# Shaping a minibinder against a GatB/YqeY domain-containing protein

The target is a GatB/YqeY domain-containing protein from Thermodesulfobacteriota.

Target sequence: MNIQELRKTMMLAKKNDPEKSTVLGMLLDAAQKLAKADGNRQAEEKDILAAAKRELKMAHQSIDAGIDVGNTVAILEVFIPRTKGVEETQSIVDALIAKLPEKNPKLMGQVMGKLKKEYGDELDMGITSQMVKNGLMGTENG

Starting binder: SSEEEEEEKEILKEMKKMNKIIKKGLGPKQYEYLYQYLQHLLKKFKEDTKIHNVIRFLIRLLIIAWKKFEEEEEKKKKKQ

Structure prediction before any mutation:
């Protein structure tokens, strides 16, 4: 979604979903501030993505503190590329580890580097890193 | 754990109380007073810390509630 589409979406929500309109307005402002700080350029789609990630971090930290964040997470997640599910992520990780000459925890960085290079933001790196660690260390079940 | 960790817990507990107050609703002048208070409190904490981010988020919730309050007051005037 580009800046013009974001502004249009924000304006369309103004009457029927004021929470959404306010969250999107703050997202737009945050994206514009990032672009201004980066050489005073116009905000781009990458700035919306970066701003959305920062805003989601704040929302999750607020949830941890017991704050009711309403629909903020759902509104902002639209701007984040969807990551693959747990089952698909496990399959990808298992396939990569099976290609290794050995299952050695010292290969953790190399495996994570390959996954990042090939899949980028399509994988949840928190979940992925745990799956890789378990696969390289041979974690016992039970 | 550090004395700083215990202070953080107390501040987060107060932010949770303020969240409940905002959800319950405020009197007409209280929205601006709470906004000014939270803005002042925000300046006491470094950017990109958990406390700072929680306060920033609470200010956003306050703004949303404030706008909703103003919209409801406008509807009441139109029904007179």
């Amino acid at each position: 979604m580009n800046i013009q589409e974001l502004r249009k979406t924000m304006m369309l929500a103004k009457k029927n979903d004021p929470e959404k309109s306010t969250v999107l307005g703050m997202l737009l402002d945050a994206a514009q501030k990032l672009a201004k700080a980066d050489g005073n350029r116009q905000a781009e789609e990458k700035d919306i993505l970066a701003a959305a990630k920062r805003e989601l971090k704040m929302a999750h930290q607020s949830i941890d503190a017991g704050i009711d964040v309403g629909n903020t997470v759902a509104i902002l997640e639209v701007f984040i590329p969807r990551t693959k599910g747990v089952e698909e992520t496990q399959s990808i990780v298992d396939a990569l580890i099976a290609k290794l000459p050995e299952k050695n925890p010292k290969l953790m960085g190399q495996v994570m580097g390959k996954l990042k290079k090939e899949y980028g933001d399509e994988l949840d790196m928190g979940i992925t890193s745990q799956m890789v660690k378990n696969g390289l260390m041979g974690t016992e079940n039970g | 754990s550090s004395e700083e960790e215990e202070e953080e817990k107390e501040i987060l507990k107060e932010m949770k109380k303020m969240n409940k107050i905002i959800k319950k609703g405020l009197g007409p002048k209280q929205y601006e007073y709470l906004y000014q208070y939270l803005q002042h409190l925000l300046k006491k904490f470094k950017e990109d810390t958990k406390i700072h981010n929680v306060i920033r988020f609470l200010i956003r919730l306050l703004i949303i509630a404030w706008k909703k309050f103003e919209e409801e007051e406008e509807k009441k005037k139109k029904k007179q």

All structures here are computer models, so every effect on binding is predicted rather than measured.

## The target's helices and the loop around its Asp68

What does I64M do on the binder's third helix, where Ile64 rests against the target's Glu19 and Thr22? Predicted affinity stays about level, and the starting design is kept. Methionine lets go of Glu19 but holds Thr22, which suggests that a flexible nonpolar side chain can do the essential work here.

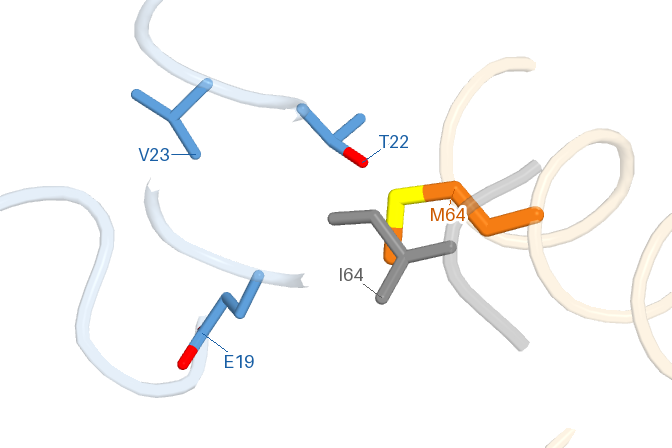
The I64M swap near target Glu19, Thr22 and Val23, with the old side chain in gray, the new one in orange and target residues in blue. Throughout, dashed lines are the polar contacts of just the one model drawn; the text goes by what most predictions agree on, which may be fewer bonds.

On the binder's first helix, Lys23 lies against Asp68 in a target loop and forms a salt bridge with it. How does K23Y compare? The prediction barely separates the two, so lysine stays. Tyrosine hydrogen-bonds to the backbone of Asp68, and binder Lys50 picks up target Ala65. Either these contacts compensate for the salt bridge, or it contributes little.

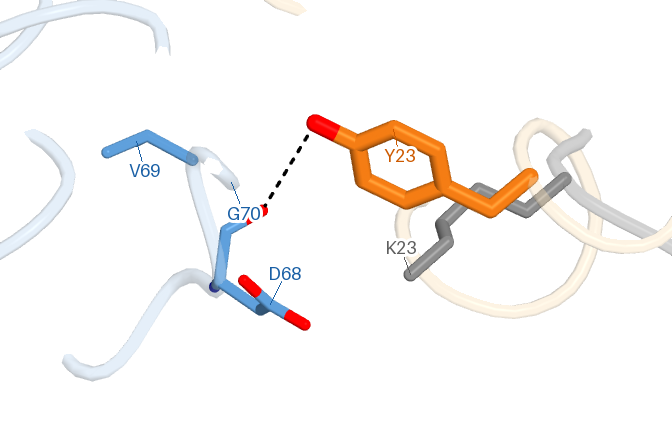
K23Y beside target Asp68, Val69 and Gly70, with the old binder laid onto the new pose.

Binder Phe57, in helix 3, reaches the target's Ala59, Ser62, Ile67, Val69 and Thr72. What happens with F57I? Predicted affinity rises sharply, and this candidate becomes the best design so far. Isoleucine sits on target Met58, Ala59 and Ser62. Binder Leu61 now meets target Val69 and binder Lys16 meets Ala65, while binder Lys50 slips off target Gln61. The ring may have been too bulky, with the smaller side chain letting its neighbours settle onto the target.

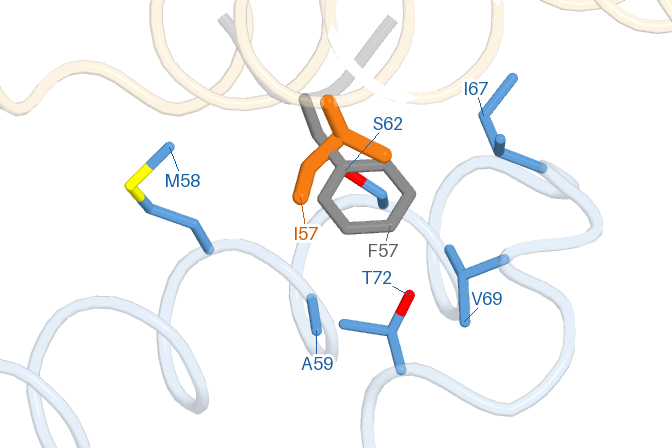
F57I among target Met58, Ala59, Ser62, Ile67, Val69 and Thr72.

How does N19E fare in helix 1, where binder Asn19 touches target Ile67 and hydrogen-bonds to the backbone of Asp68? It comes out behind in the prediction and is dropped. Glutamate keeps the Ile67 contact but loses the hydrogen bond and brings a negative charge close to Asp68. Binder Lys16 and Lys23 gain contacts on this loop, but binder Val54 and Leu58 leave Ile67. The longer side chain probably fits poorly, and repulsion may add to the cost.

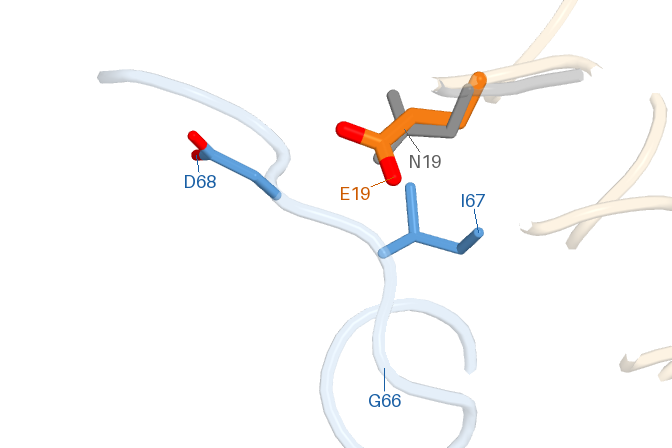
N19E next to target Gly66, Ile67 and Asp68.

## The face of binder helix 3 and its surroundings

Binder Lys67 donates a hydrogen bond to target Thr22. Does K67R change anything? The modelled interaction is about as strong as before, and the swap is not kept. Arginine makes the same bond, so either long, positive side chain seems to serve.

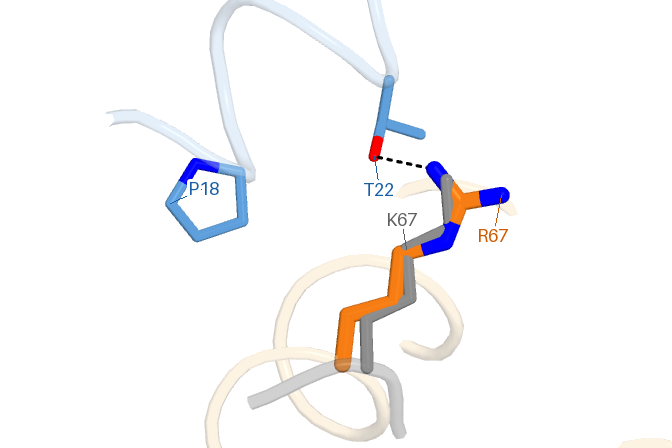
K67R with target Pro18 and Thr22.

What about I57D, at the binder residue that lies on target Met58, Ala59 and Ser62? This candidate falls far behind in the prediction and is discarded. The model finds no reliable placement for the binder, so there are no new contacts to read. A likely cause is that burying a charged carboxylate on this largely nonpolar patch strips away its water and offers no partner in return.

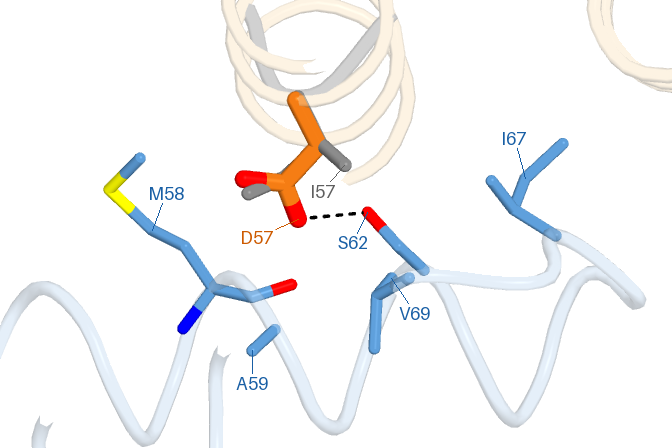
I57D with target Met58, Ala59, Ser62, Ile67 and Val69.

His52 is also in binder helix 3 but has no lasting contact with the target. Does H52Y register? Predicted affinity hardly moves, and histidine stays. Tyrosine makes no steady contact either, as expected for a position outside the binding face.

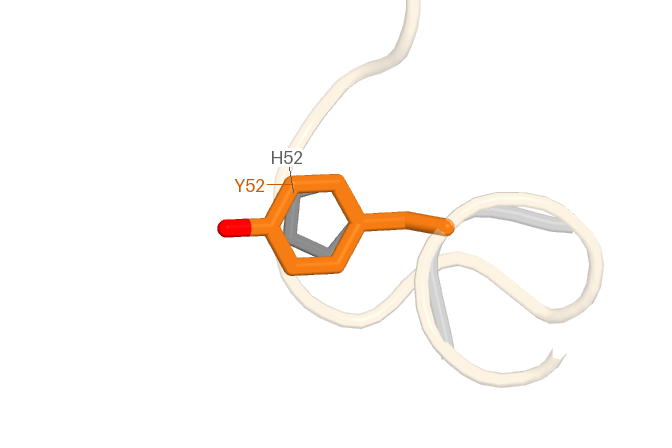
H52Y, with no target residue near enough to be drawn.

Binder Leu61 leans on Val69 in the target's loop. What follows from L61K? The modelled interaction gets much weaker, so leucine remains. Lysine leaves Val69 for Ile67 and forms both a salt bridge and a backbone hydrogen bond with Asp68. Meanwhile binder Asn19 shifts its bond from the backbone of Asp68 to the side chain, and binder Lys16 loses Ala65 and Gly66. The new charge pair apparently cannot repay the lost nonpolar packing and the disturbance to helix 1.

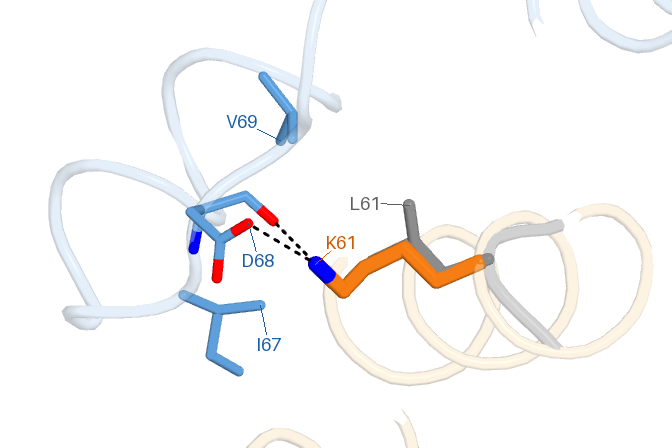
L61K beside target Ile67, Asp68 and Val69.

How does the isomer swap I64L go, given that binder Ile64 covers target Glu19 and Thr22? Predicted affinity falls, and isoleucine is retained. Leucine touches Pro18 and Glu19 but misses Thr22. Elsewhere, binder Lys50 regains target Gln61 and binder Lys16 loses Ala65. Methionine kept Thr22 and was tolerated, so reaching that threonine may be what matters, and leucine's branching seems to steer it away.

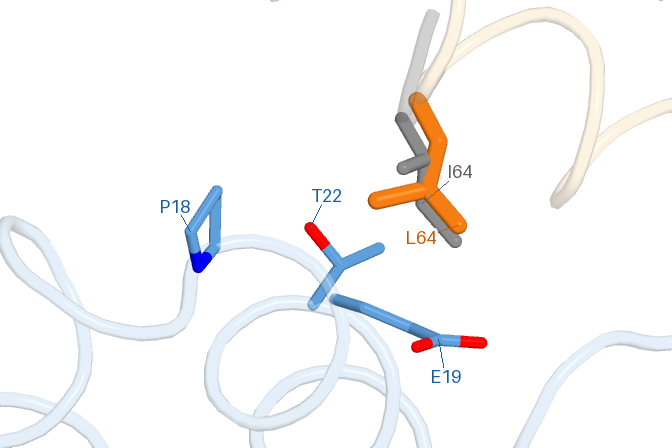
I64L with target Pro18, Glu19 and Thr22.

Back in helix 1, what does K23R make of the packing and salt bridge between binder Lys23 and target Asp68? The candidate draws level in the prediction and is not adopted. Arginine reproduces both contacts. Together with the tyrosine result, this suggests a forgiving position.

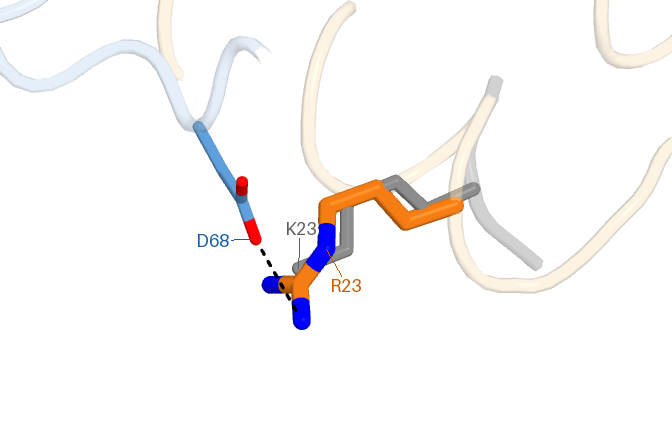
K23R facing target Asp68.

And L61M, which again replaces the binder leucine on target Val69? There is no clear change in predicted affinity, so the best design so far stands. Methionine stays on Val69, and binder Ile57 now touches that valine too. A nonpolar side chain of similar size appears to preserve what lysine disrupted.

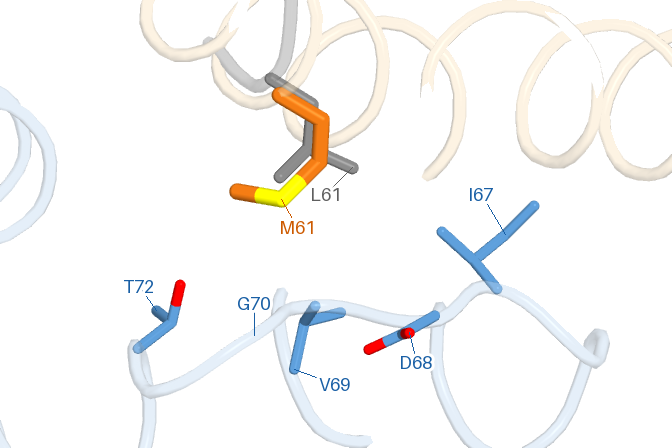
L61M near target Ile67, Asp68, Val69, Gly70 and Thr72.

Binder Arg60, in helix 3, lies along target Met26 and pairs its charge with Glu55. Where does R60W land? The modelled interaction holds roughly steady, and arginine is kept. Tryptophan gives up the salt bridge but spreads over Met26, Glu55 and Thr72. Binder Ile63 also reaches Met26, while binder Arg56 comes near the like charge of target Arg54. Broader packing plausibly offsets the less favorable electrostatics.

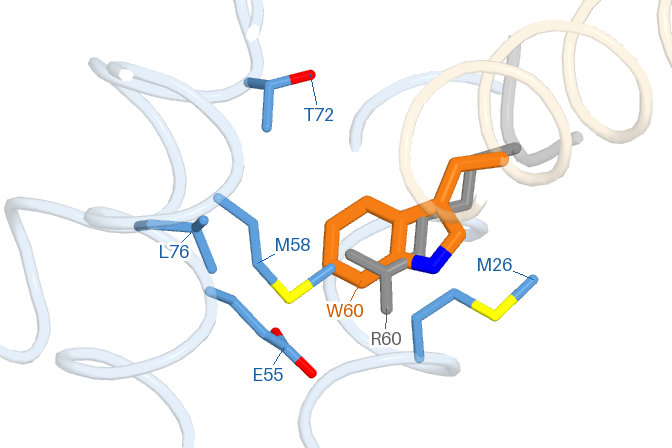
R60W among target Met26, Glu55, Met58, Thr72 and Leu76.

What does L61Y bring to the spot where binder Leu61 meets target Val69? A large drop in predicted affinity rules it out. Tyrosine touches Glu19 and Val69, and hydrogen-bonds to Glu19, Thr72 and the backbone of Val69. However, binder Lys16 loses Ala65, Leu58 loses target Ile67, and Lys67 loses its bond to Thr22. The rigid, polar-tipped ring probably pushes the surrounding interface out of place. As with lysine, new polar contacts do not make up for a poor fit.

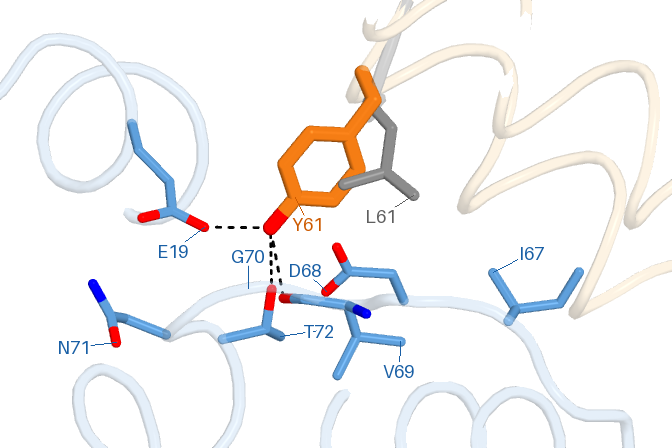
L61Y with target Glu19, Thr72 and the stretch from Ile67 to Asn71.

## The rim of the interface and the patch at target Pro18

Toward the far end of helix 3, binder Glu71 only grazes the target's Lys14 and Pro18. What is the effect of E71I? It comes out ahead in the prediction and joins F57I in the best design so far. Isoleucine settles against Pro18. The proline ring offers a nonpolar surface, which a charged glutamate seems poorly suited to cover.

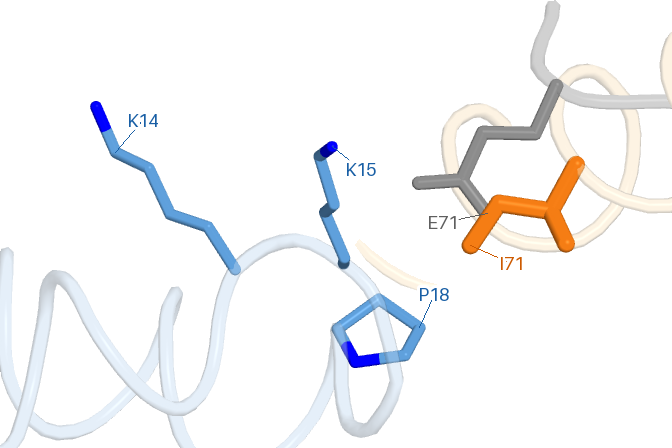
E71I near target Lys14, Lys15 and Pro18.

Binder Met18, in helix 1, makes no consistent contact with the target. Is M18Y felt at the interface? Predicted affinity is essentially unchanged, and methionine stays. Tyrosine does not engage the target either. Binder Lys16, Arg56 and Leu58 lose their respective contacts with target Ala65, Glu55 and Ile67, so losing these need not carry a predicted penalty.

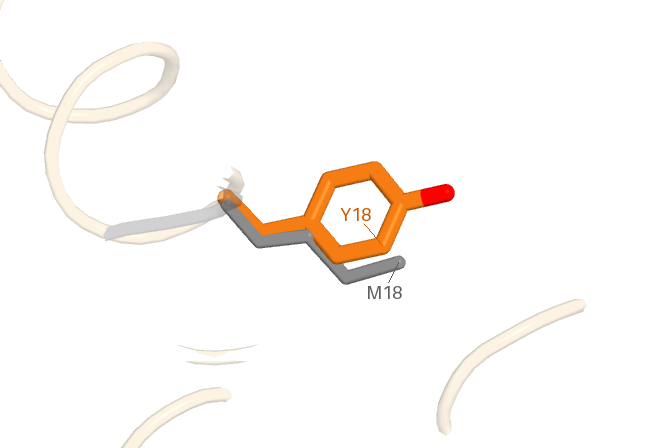
M18Y, which has no target residue close enough to show.

With binder Ile71 resting on target Pro18, how does I71Q compare? The two finish about even in the prediction, and isoleucine is carried forward. Glutamine still lies on Pro18 and adds a hydrogen bond to the backbone of target Lys15. The earlier gain therefore seems not to require a purely hydrophobic residue, since both of these uncharged side chains cover the proline.

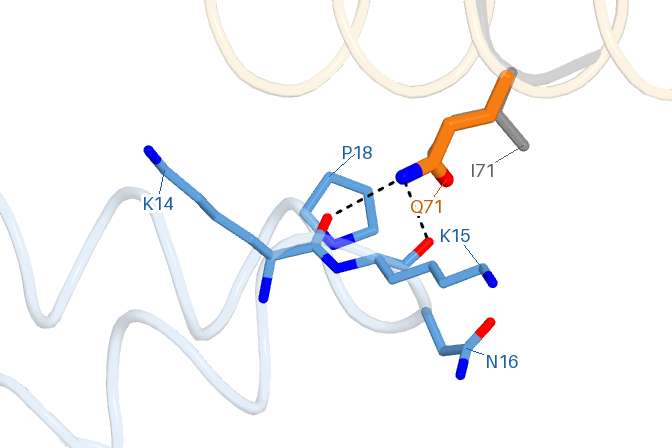
I71Q beside target Lys14, Lys15, Asn16 and Pro18.

N19Q lengthens the binder asparagine that touches target Ile67 and bonds to the backbone of Asp68. What does the extra carbon do? The modelled interaction gets weaker, and asparagine remains. Glutamine keeps both contacts and also lies against Asp68. Binder Leu12 takes over Ala65 from Lys16, and Leu58 leaves target Ile67. These shifts do not clearly explain the decline. Since glutamate and glutamine both trail asparagine in the prediction, though, length is a likelier shared cause than charge.

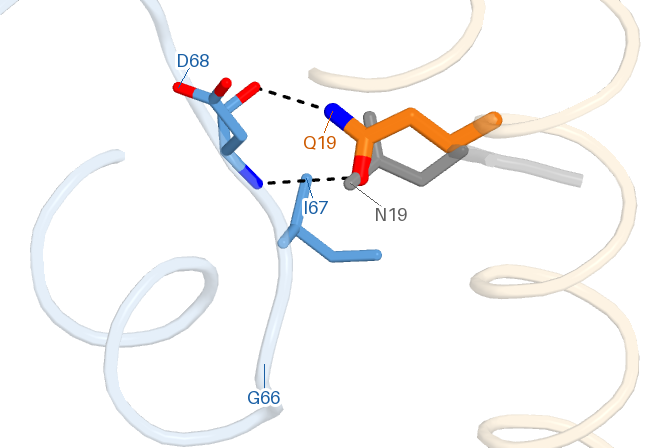
N19Q next to target Gly66, Ile67 and Asp68.

In helix 3, binder Lys50 just brushes the target's Gln61 and Ala65. How does K50L turn out? Predicted affinity neither rises nor falls appreciably, so the swap is set aside. Leucine packs against Gln61, and binder Ile57 trades target Ala59 for Val69. Binder Lys16 and Leu58 lose Ala65 and Ile67. The contacts seem to be reshuffled with no net benefit.

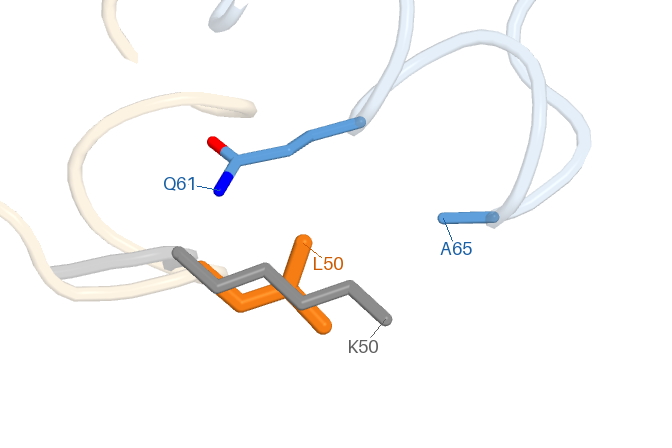
K50L with target Gln61 and Ala65.

With Ile71 in place, binder Lys67 touches target Pro18 as well as bonding to Thr22. What does K67R do in this setting? Again the prediction is close to a tie, and lysine stays. Arginine keeps the hydrogen bond but leaves Pro18, suggesting that this residue's contact with the proline is dispensable.

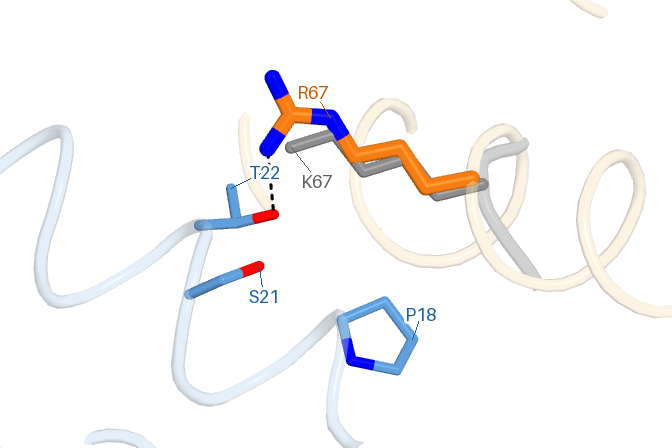
K67R near target Pro18, Ser21 and Thr22.

## The whole interface

The best design overall carries F57I and E71I. It comes out far ahead of the start in the prediction, and its interface is modelled with confidence.

Final binder: SSEEEEEEKEILKEMKKMNKIIKKGLGPKQYEYLYQYLQHLLKKFKEDTKIHNVIRILIRLLIIAWKKFEIEEEKKKKKQ

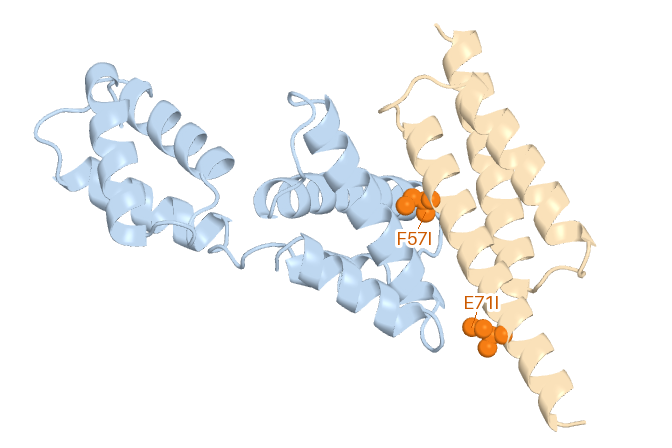
The final complex, with the target in pale blue, the binder in pale orange and the side chains that differ from the start as orange spheres.

So what does this target want from a binder? The predictions favor a well-fitted nonpolar stripe along binder helix 3. Position 57 does best with a compact isoleucine on target Met58, Ala59 and Ser62. Position 61 suits leucine or methionine on Val69, and position 64 suits isoleucine or methionine reaching Thr22. At position 71, an uncharged isoleucine or glutamine covering Pro18 is preferred to glutamate. On helix 1, the short Asn19 is favored for bonding to the backbone of target Asp68.

Around this core, binder positions 23, 50, 60 and 67 tolerate the alternatives tried, as do the non-contacting positions 18 and 52. The predictions argue against aspartate or phenylalanine at 57, lysine or tyrosine at 61, leucine at 64, and the longer glutamate or glutamine at 19. Throughout, they favor side chains of the right size and shape over ones that simply add hydrogen bonds or salt bridges.